Scientist: The target is a DUF6616 family protein from an unclassified Methylobacterium, possibly just one domain of it: MSHYLIELYTAKPAWLALSQDEREHFLSAIDSAMPLLSKAGVEPMTFGRVDPSQRHPASHSFYAVWRCRDEAALEALVSGIAQSGWHDHFDTINACGEGVGLIDHLSQLGDLA

The starting nanobody, numbered sequentially along its chain, is: QVKLQQSGGGLVQPGGSLRLSCAASESIANAFAVGWYRQAPGNQRELVATILIVGLEVYADSVKGRFTISRDNAKNTVYLQMNNLEPGDTAVYYCNLFGRKGPYTLTNYWGQGTQVTVSS

The predicted pose of the binder on its target:
């Protein structure tokens, strides 16, 4: 059953203080990691800027959506992001877990205590 | 600066086995990835096997079932057991550690390379 990671994030002052060369070096390491993560079952689905004009917008600047083949792939992705130094540069919140279909999800909501 | 010292390798007949070792000068426990690539003459360096953080093992399709990667974190050493070797496995094998360098980057560190030759 697929697992998902949703990230919302905003650049920290530490990121903004880096030179363009330092930013490029950091970002290129992410690019270098992707073939390994892909072999492990991690799929980058989509990335974008948060649109603040929508109702109930997140306060964060960007979002990322990842699909993982299984829990092991999700753990590799979450741990890999943490180990990369990402959180030193981006204030991030995560939502992650096993995906379900809409009907099953509605049952989850209906069954809340 | 991480240093990677490789050992093992050599000449072997088809169907034979070899074990490669790679000792790191620093801890490998928190590396994003530690493992092995190979490069045959005229080809680009390609993944063979790697251990990702949390212990997840990844293998190239061409070596699945024949090669086994392992590590000993107490010795900062990664191993590649290569069984049932084929002539197509002939290459220089490189140990790789993909890990943090200082506070803000991931970097690849490479061993010196070890020749593996599979020849009848």
């Amino acid at each position: 059953m697929s697992h998902y990671l949703i990230e919302l994030y905003t650049a920290k002052p530490a990121w903004l203080a880096l030179s363009q060369d330092e930013r490029e070096h950091f970002l290129s390491a992410i690019d270098s990691a992707m073939p390994l993560l892909s072999k492990a079952g991690v799929e980058p689905m989509t990335f974008g800027r948060v649109d603040p004009s929508q109702r109930h917008p997140a306060s964060h600047s960007f979002y990322a959506v990842w699909r993982c083949r299984d829990e092991a792939a999700l753990e590799a992705l979450v741990s890999g992001i943490a180990q990369s130094g990402w959180h030193d540069h981006f204030d991030t919140i995560n939502a992650c877990g096993e995906g379900v279909g809409l009907i099953d999800h509605l049952s989850q909501l209906g069954d809340l205590a | 600066q991480v240093k990677l010292q490789q050992s093992g390798g050599g000449l072997v007949q088809p169907g034979g086995s070899l074990r490669l070792s790679c000792a790191a000068s620093e801890s490998i426990a928190n590396a994003f990835a530690v493992g092995w690539y190979r490069q045959a003459p005229g080809n680009q360096r390609e993944l063979v096997a790697t251990i990702l953080i949390v212990g997840l093992e990844v293998y190239a399709d061409s070596v699945k079932g024949r090669f086994t990667i392992s590590r000993d974190n107490a010795k900062n050493t990664v191993y590649l057991q290569m069984n049932n070797l084929e002539p197509g496995d002939t290459a220089v094998y490189y140990c790789n550690l993909f890990g943090r360098k200082g506070p803000y980057t991931l970097t690849n560190y490479w061993g010196q390379g070890t020749q593996v030759t599979v020849s009848s």

Colleague: All structures and binding changes here are computational predictions, unconfirmed by measurement.

Scientist: The binder's Y104, in CDR3, only grazes target F26 and H89. Can Y104R out-bind the starting design, our baseline?

Colleague: No, it is predicted to fall short. Arginine brushes target F26 and S84 without forming a salt bridge. Such faint contacts don't explain the decline well, though a charge with no partner may suit this spot less than an aromatic ring.

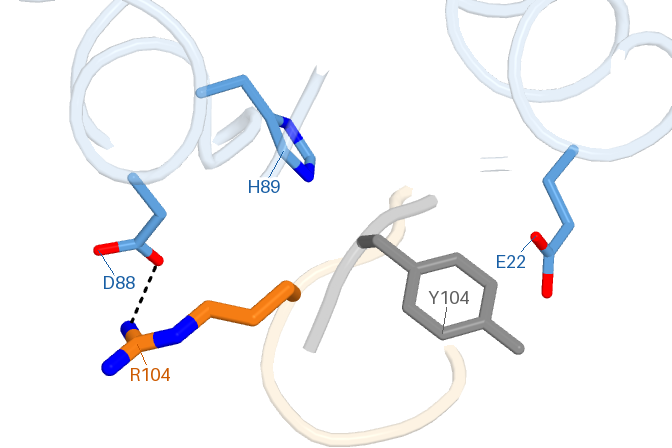
Binder Y104R near target E22, D88 and H89, with the old side chain gray, the new one orange and target residues blue. Here and below, any dashes link polar atoms that lie close in one sampled model; only those that persist from model to model count as bonds in the text.

Scientist: Now R100K+Y104R. The binder's R100, also in CDR3, rests against target Q83 and forms a salt bridge with D88. Is this pair neutral for binding?

Colleague: No, it is predicted to be detrimental. Lysine keeps Q83 but loses the bridge, while R104 skims target F26, S84 and H89. A positive charge alone apparently doesn't secure D88. Since Y104R already hurts by itself, the lysine's share is unclear.

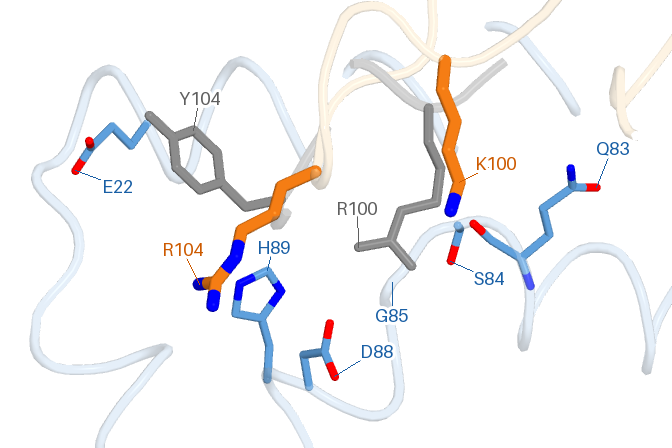
Binder R100K+Y104R with target E22, Q83, S84, G85, D88 and H89.

Scientist: In A33P+Y104W, the binder's own A33, in CDR1, starts out just brushing target L36, and Y104 has its faint contacts with F26 and H89. What is the predicted consequence?

Colleague: Decline, and a large one. The variant has no reliable placement on the target. Proline might distort CDR1, or tryptophan might be too bulky, but the two can't be separated.

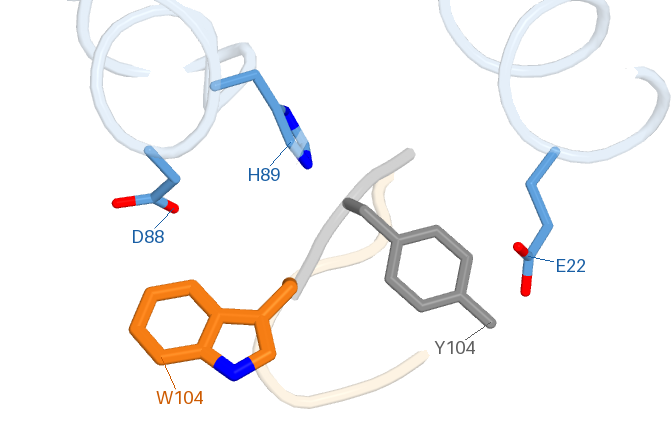
Binder Y104W, overlaid on the earlier design's pose, with target E22, D88 and H89.

Scientist: N30D+A31N alters CDR1. The binder's N30 has a backbone hydrogen bond to target Q83, while A31 has no lasting contact. Is this an improvement over the baseline?

Colleague: No, it is a big step backward in the predictions, and the binding position becomes uncertain. Aspartate could in principle keep a backbone bond, so the contacts don't explain this. The added charge or a changed loop shape might, and either mutation could be responsible.

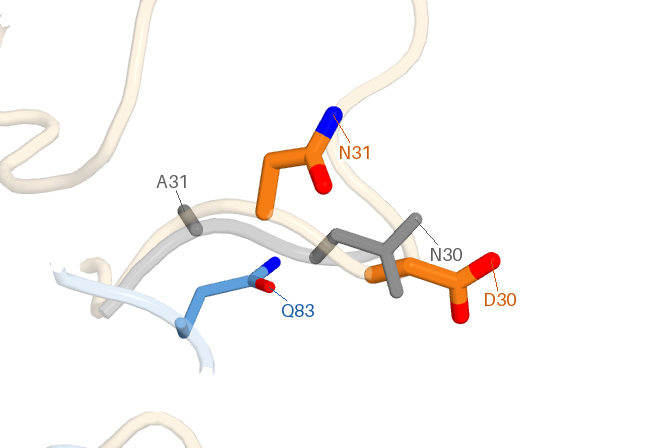
Binder N30D+A31N, superimposed on the earlier design's pose, with target Q83.

Scientist: The binder's T105, in CDR3, lightly touches target H25 and F26. Is T105P predicted to be the better binder?

Colleague: Yes, far better, and it becomes the baseline. Proline sits against both H25 and F26, and binder R100 gains contact with target G85. The compact, nonpolar ring probably suits these aromatic side chains, and its restricted backbone may hold CDR3 in a useful shape.

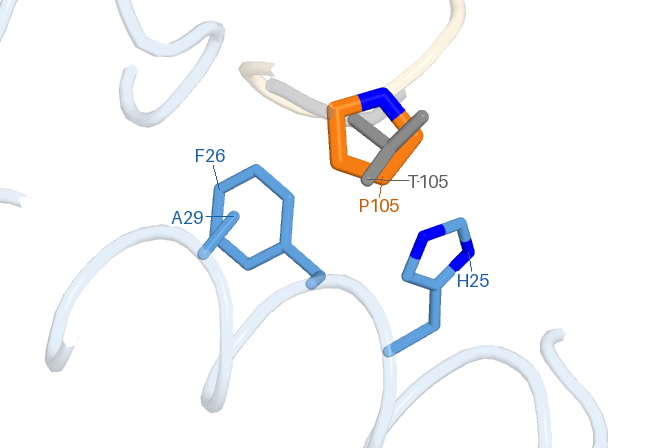
Binder T105P beside target H25, F26 and A29.

Scientist: In CDR1, the binder's F32 lies against target A33, L37 and G80. Does F32V improve binding?

Colleague: No, it makes predicted binding worse. Valine leaves those residues and meets target Q83 instead. Binder N30 also loses its backbone bond to Q83, and F98 loses target S32. Small helix residues such as alanine and glycine leave room for a broad ring, which valine probably can't fill.

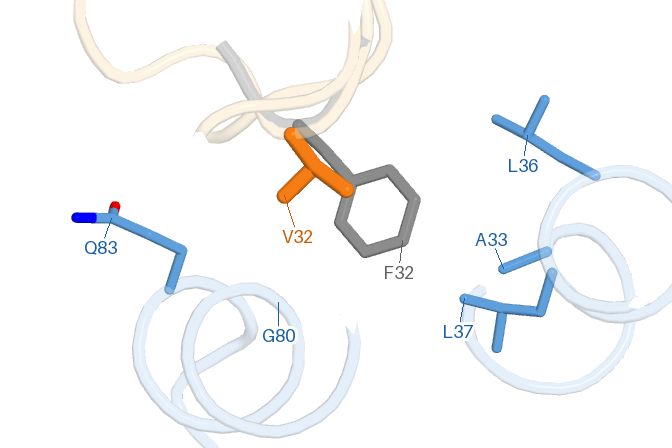
Binder F32V with target A33, L36, L37, G80 and Q83.

Scientist: In this baseline, binder R100 hydrogen-bonds to the backbone of target Q83, contacts S84 and G85, and bridges to D88. Can R100Q out-bind it?

Colleague: No, it is predicted to fall far short. Glutamine merely grazes Q83, and binder P105 loses target H25. Glutamine is shorter and uncharged, and lysine also missed the bridge, so this site probably needs arginine's reach and its broad, charged, hydrogen-bonding tip.

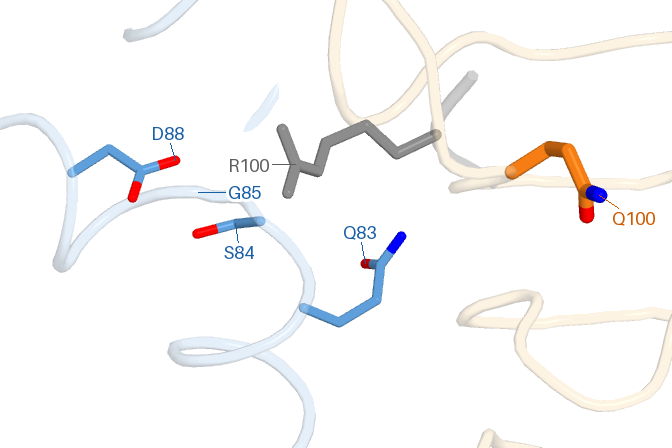
Binder R100Q with target Q83, S84, G85 and D88.

Scientist: The binder's F98, early in CDR3, covers target S32 and A33. Is F98P a neutral change?

Colleague: No, it is predicted to be severely detrimental, with no trustworthy model of the complex. Proline removes both the aromatic surface and a backbone hydrogen-bond donor, so it may disturb the base of the loop as well as the contact.

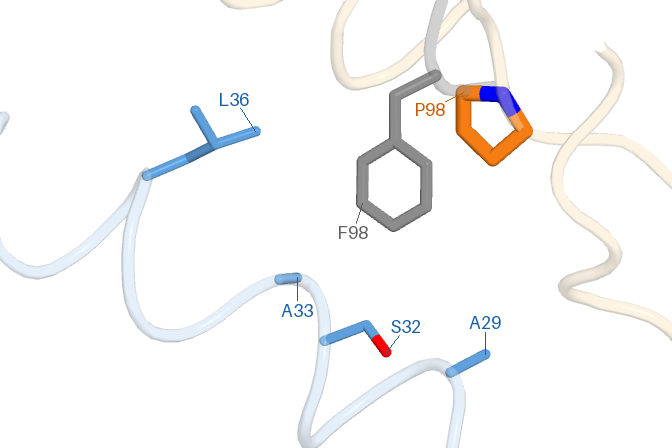
Binder F98P with target A29, S32, A33 and L36.

Scientist: Next is L56R+L106A. Binder L56, in CDR2, touches target A72, and L106, in CDR3, touches S84. How would you sum up the predicted effect?

Colleague: A steep decline. It is no longer clear where the binder sits. Arginine brings charge to a nonpolar contact, while alanine removes most of a leucine side chain. Either could be costly, and this variant can't say which.

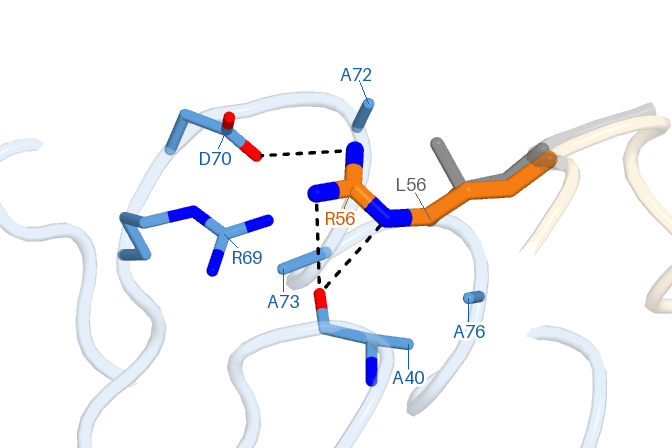
Binder L56R with target A40, R69, D70, A72, A73 and A76.

Scientist: Binder P105 rests on target H25 and F26. Is P105L an improvement over the baseline?

Colleague: No, it is a major predicted setback. Leucine holds H25 but loses F26. Binder R100 gains side-chain packing with target Q83 but loses G85, and Y104 now touches and hydrogen-bonds to target E22. Those additions evidently don't compensate. With threonine and leucine both behind proline, ring shape and rigidity seem to matter more than hydrophobicity alone.

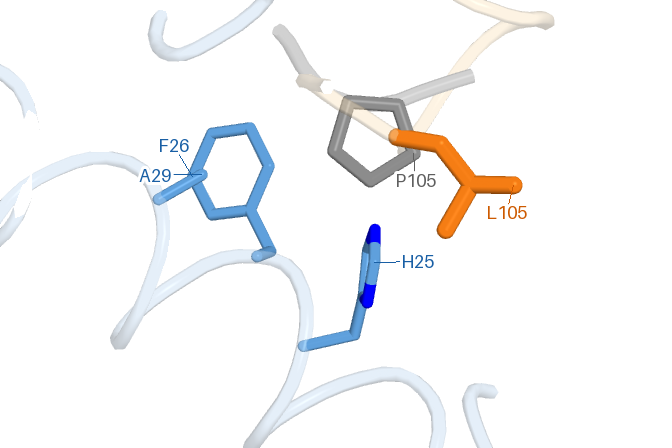
Binder P105L near target H25, F26 and A29.

Scientist: The binder's V58, in CDR2, contacts target K39 and A40. Is V58I predicted to bind better?

Colleague: No, it is predicted to be comparable, so the baseline stays. Isoleucine meets the same residues. The binder's framework L47 gains target K39, while L56 loses A72. The extra carbon appears to reach nothing new.

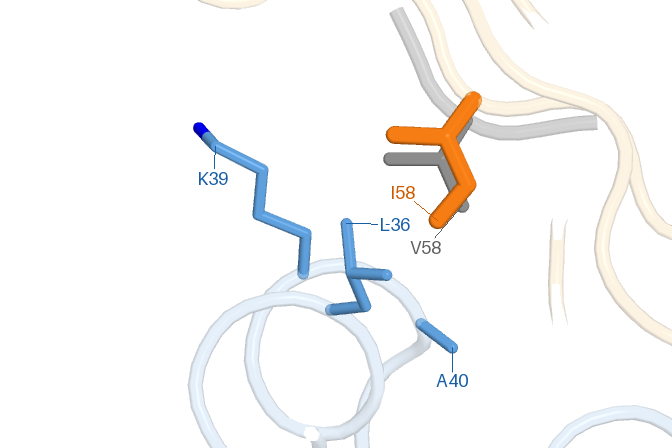
Binder V58I with target L36, K39 and A40.

Scientist: Does V58L, replacing that same valine against target K39 and A40, improve binding?

Colleague: Yes, in the predictions, and it is the new baseline. Leucine keeps both contacts and adds target L36, while binder Y59 gains a backbone hydrogen bond to K39. The shifts at binder L47 and L56 match those with isoleucine, so they are unlikely to explain the gain. Leucine branches farther from the backbone than isoleucine, which probably lets it reach L36.

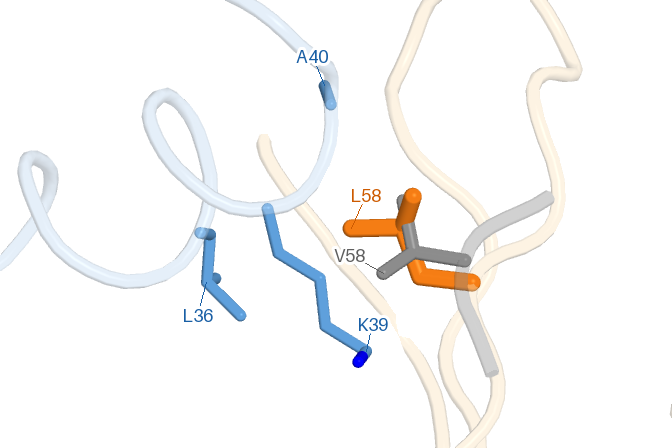
Binder V58L with target L36, K39 and A40.

Scientist: Binder I53, in CDR2, leans on target S79 and Q83. Can I53V out-bind the baseline?

Colleague: No, the prediction is a tie, and it isn't kept. Valine preserves both contacts, suggesting that isoleucine's extra carbon contributes little here.

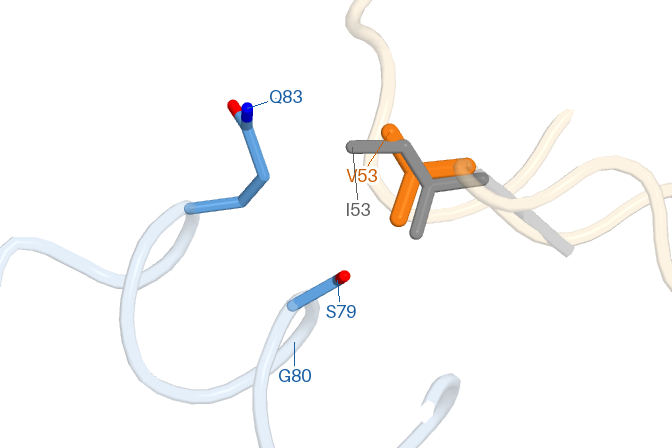
Binder I53V with target S79, G80 and Q83.

Scientist: With L58 now in place, binder P105 still contacts target H25 and F26. Is P105L neutral in this setting?

Colleague: No, it is predicted to be strongly detrimental. Leucine again keeps H25 and loses F26, although binder L106 picks up target A29. The surrounding changes differ between the two baselines, but the loss of F26 recurs, supporting the idea that proline fits this spot particularly well.

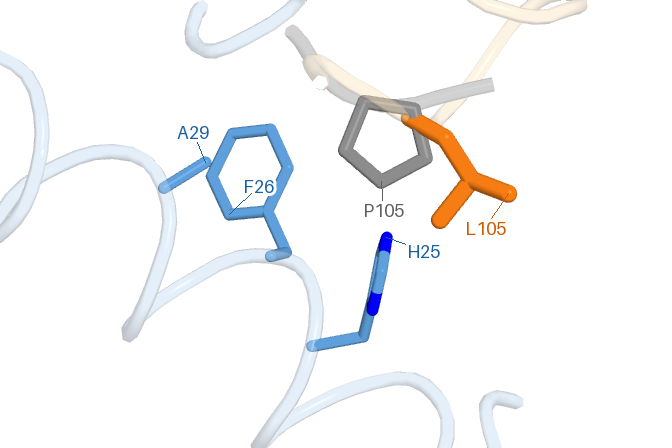
Binder P105L in the L58 background, with target H25, F26 and A29.

Scientist: I53V+V54A shortens neighboring CDR2 residues. Binder I53 touches target S79 and Q83, and V54 touches E75 and A76. What is the predicted consequence?

Colleague: Improvement, so both mutations enter the baseline. V53 keeps its contacts, while A54 retains only E75. Binder N30 trades its backbone bond to target Q83 for a packing contact, and F32 loses target L36. Because I53V alone ties, the gain probably comes from V54A or the combination. The contacts don't explain it, though a smaller residue might let CDR2 settle more comfortably against the helix.

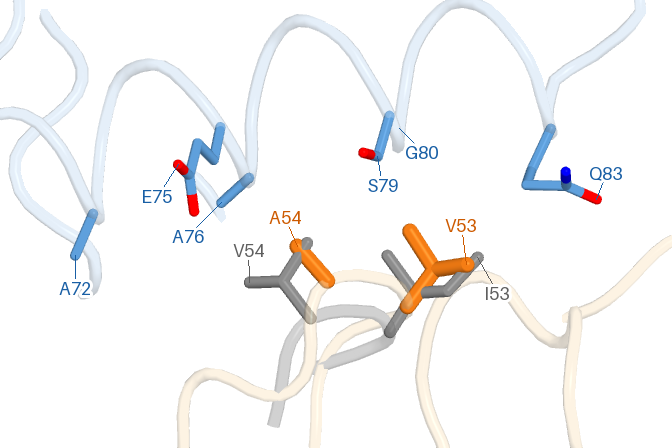
Binder I53V+V54A with target A72, E75, A76, S79, G80 and Q83.

Scientist: L56Y+L58F puts aromatic rings into CDR2. Binder L56 now touches target A40, and L58 touches L36, K39 and A40. Is this an improvement over the baseline?

Colleague: No, it is predicted to be a step backward, and it isn't kept. Y56 contacts target K39 and A40 and hydrogen-bonds to the K39 backbone, but F58 keeps only K39. Binder Y59 loses its bond to K39, while F32 and F98 gain target L36. The rings may crowd out the arrangement leucine allowed, though neither is tested alone.

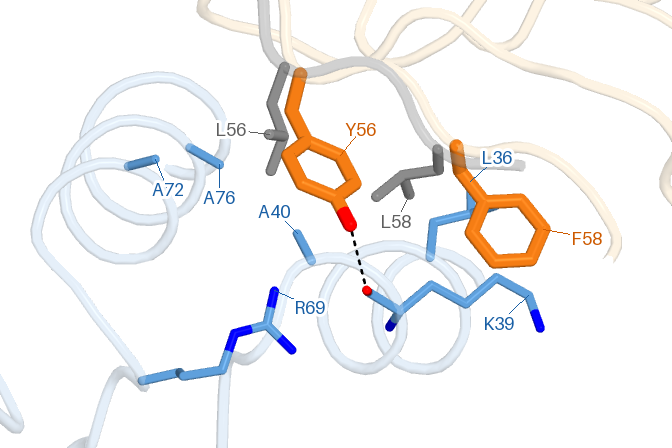
Binder L56Y+L58F with target L36, K39, A40, R69, A72 and A76.

Scientist: Binder L106 sits against target S84. Is L106I predicted to be the better binder?

Colleague: No, it is predicted to be worse. Isoleucine keeps S84, but binder R100 loses that residue and P105 loses target F26. Binder L47 gains target L36 and F98 gains A29, apparently without making up the difference. Branching next to the backbone may nudge the neighboring parts of CDR3 out of place.

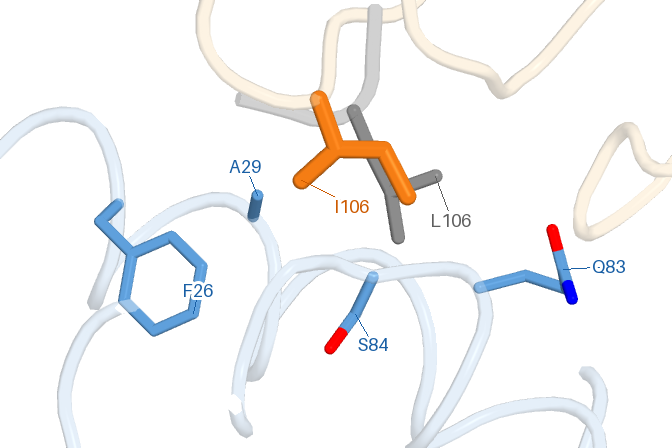
Binder L106I with target F26, A29, Q83 and S84.

Scientist: Which design comes out best overall?

Colleague: The one carrying I53V+V54A+V58L+T105P. It is predicted to bind far better than the start, with a confidently modelled interface. Its sequence is: QVKLQQSGGGLVQPGGSLRLSCAASESIANAFAVGWYRQAPGNQRELVATILVAGLELYADSVKGRFTISRDNAKNTVYLQMNNLEPGDTAVYYCNLFGRKGPYPLTNYWGQGTQVTVSS

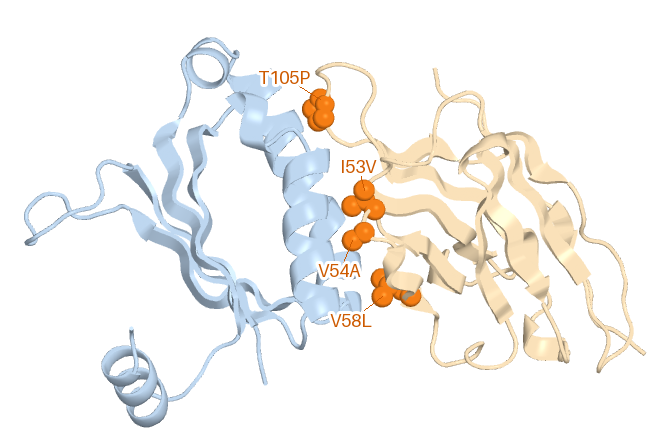
The whole final complex, with the target pale blue, the binder pale orange and side chains that differ from the start as orange spheres.

Scientist: What does this target want from a binder?

Colleague: The predictions favor close nonpolar packing across its helices, together with a salt bridge. In the binder's CDR3, that means proline at 105 against target H25 and F26, arginine at 100 reaching target D88, and leucine at 106 beside target S84. Binder phenylalanines cover the small helix residues, with F32 on target A33, L37 and G80, and F98 on target S32 and A33.

In CDR2, they favor leucine at 58, spanning target L36, K39 and A40, with the binder's Y59 backbone bonded to K39. Position 53 accepts valine or isoleucine against target S79 and Q83, and alanine at 54 is favored beside target E75, at least when paired with V53.

They argue against shrinking the binder's F32, replacing R100 or P105, or placing proline at 98, arginine at 104 or isoleucine at 106. The paired changes at 30 and 31, 33 and 104, 56 and 106, and 56 and 58 also fare poorly, though individual blame is unresolved. Throughout, the predictions favor a side chain whose shape fits and leaves its neighbors in place over one that simply adds bulk or a hydrogen bond.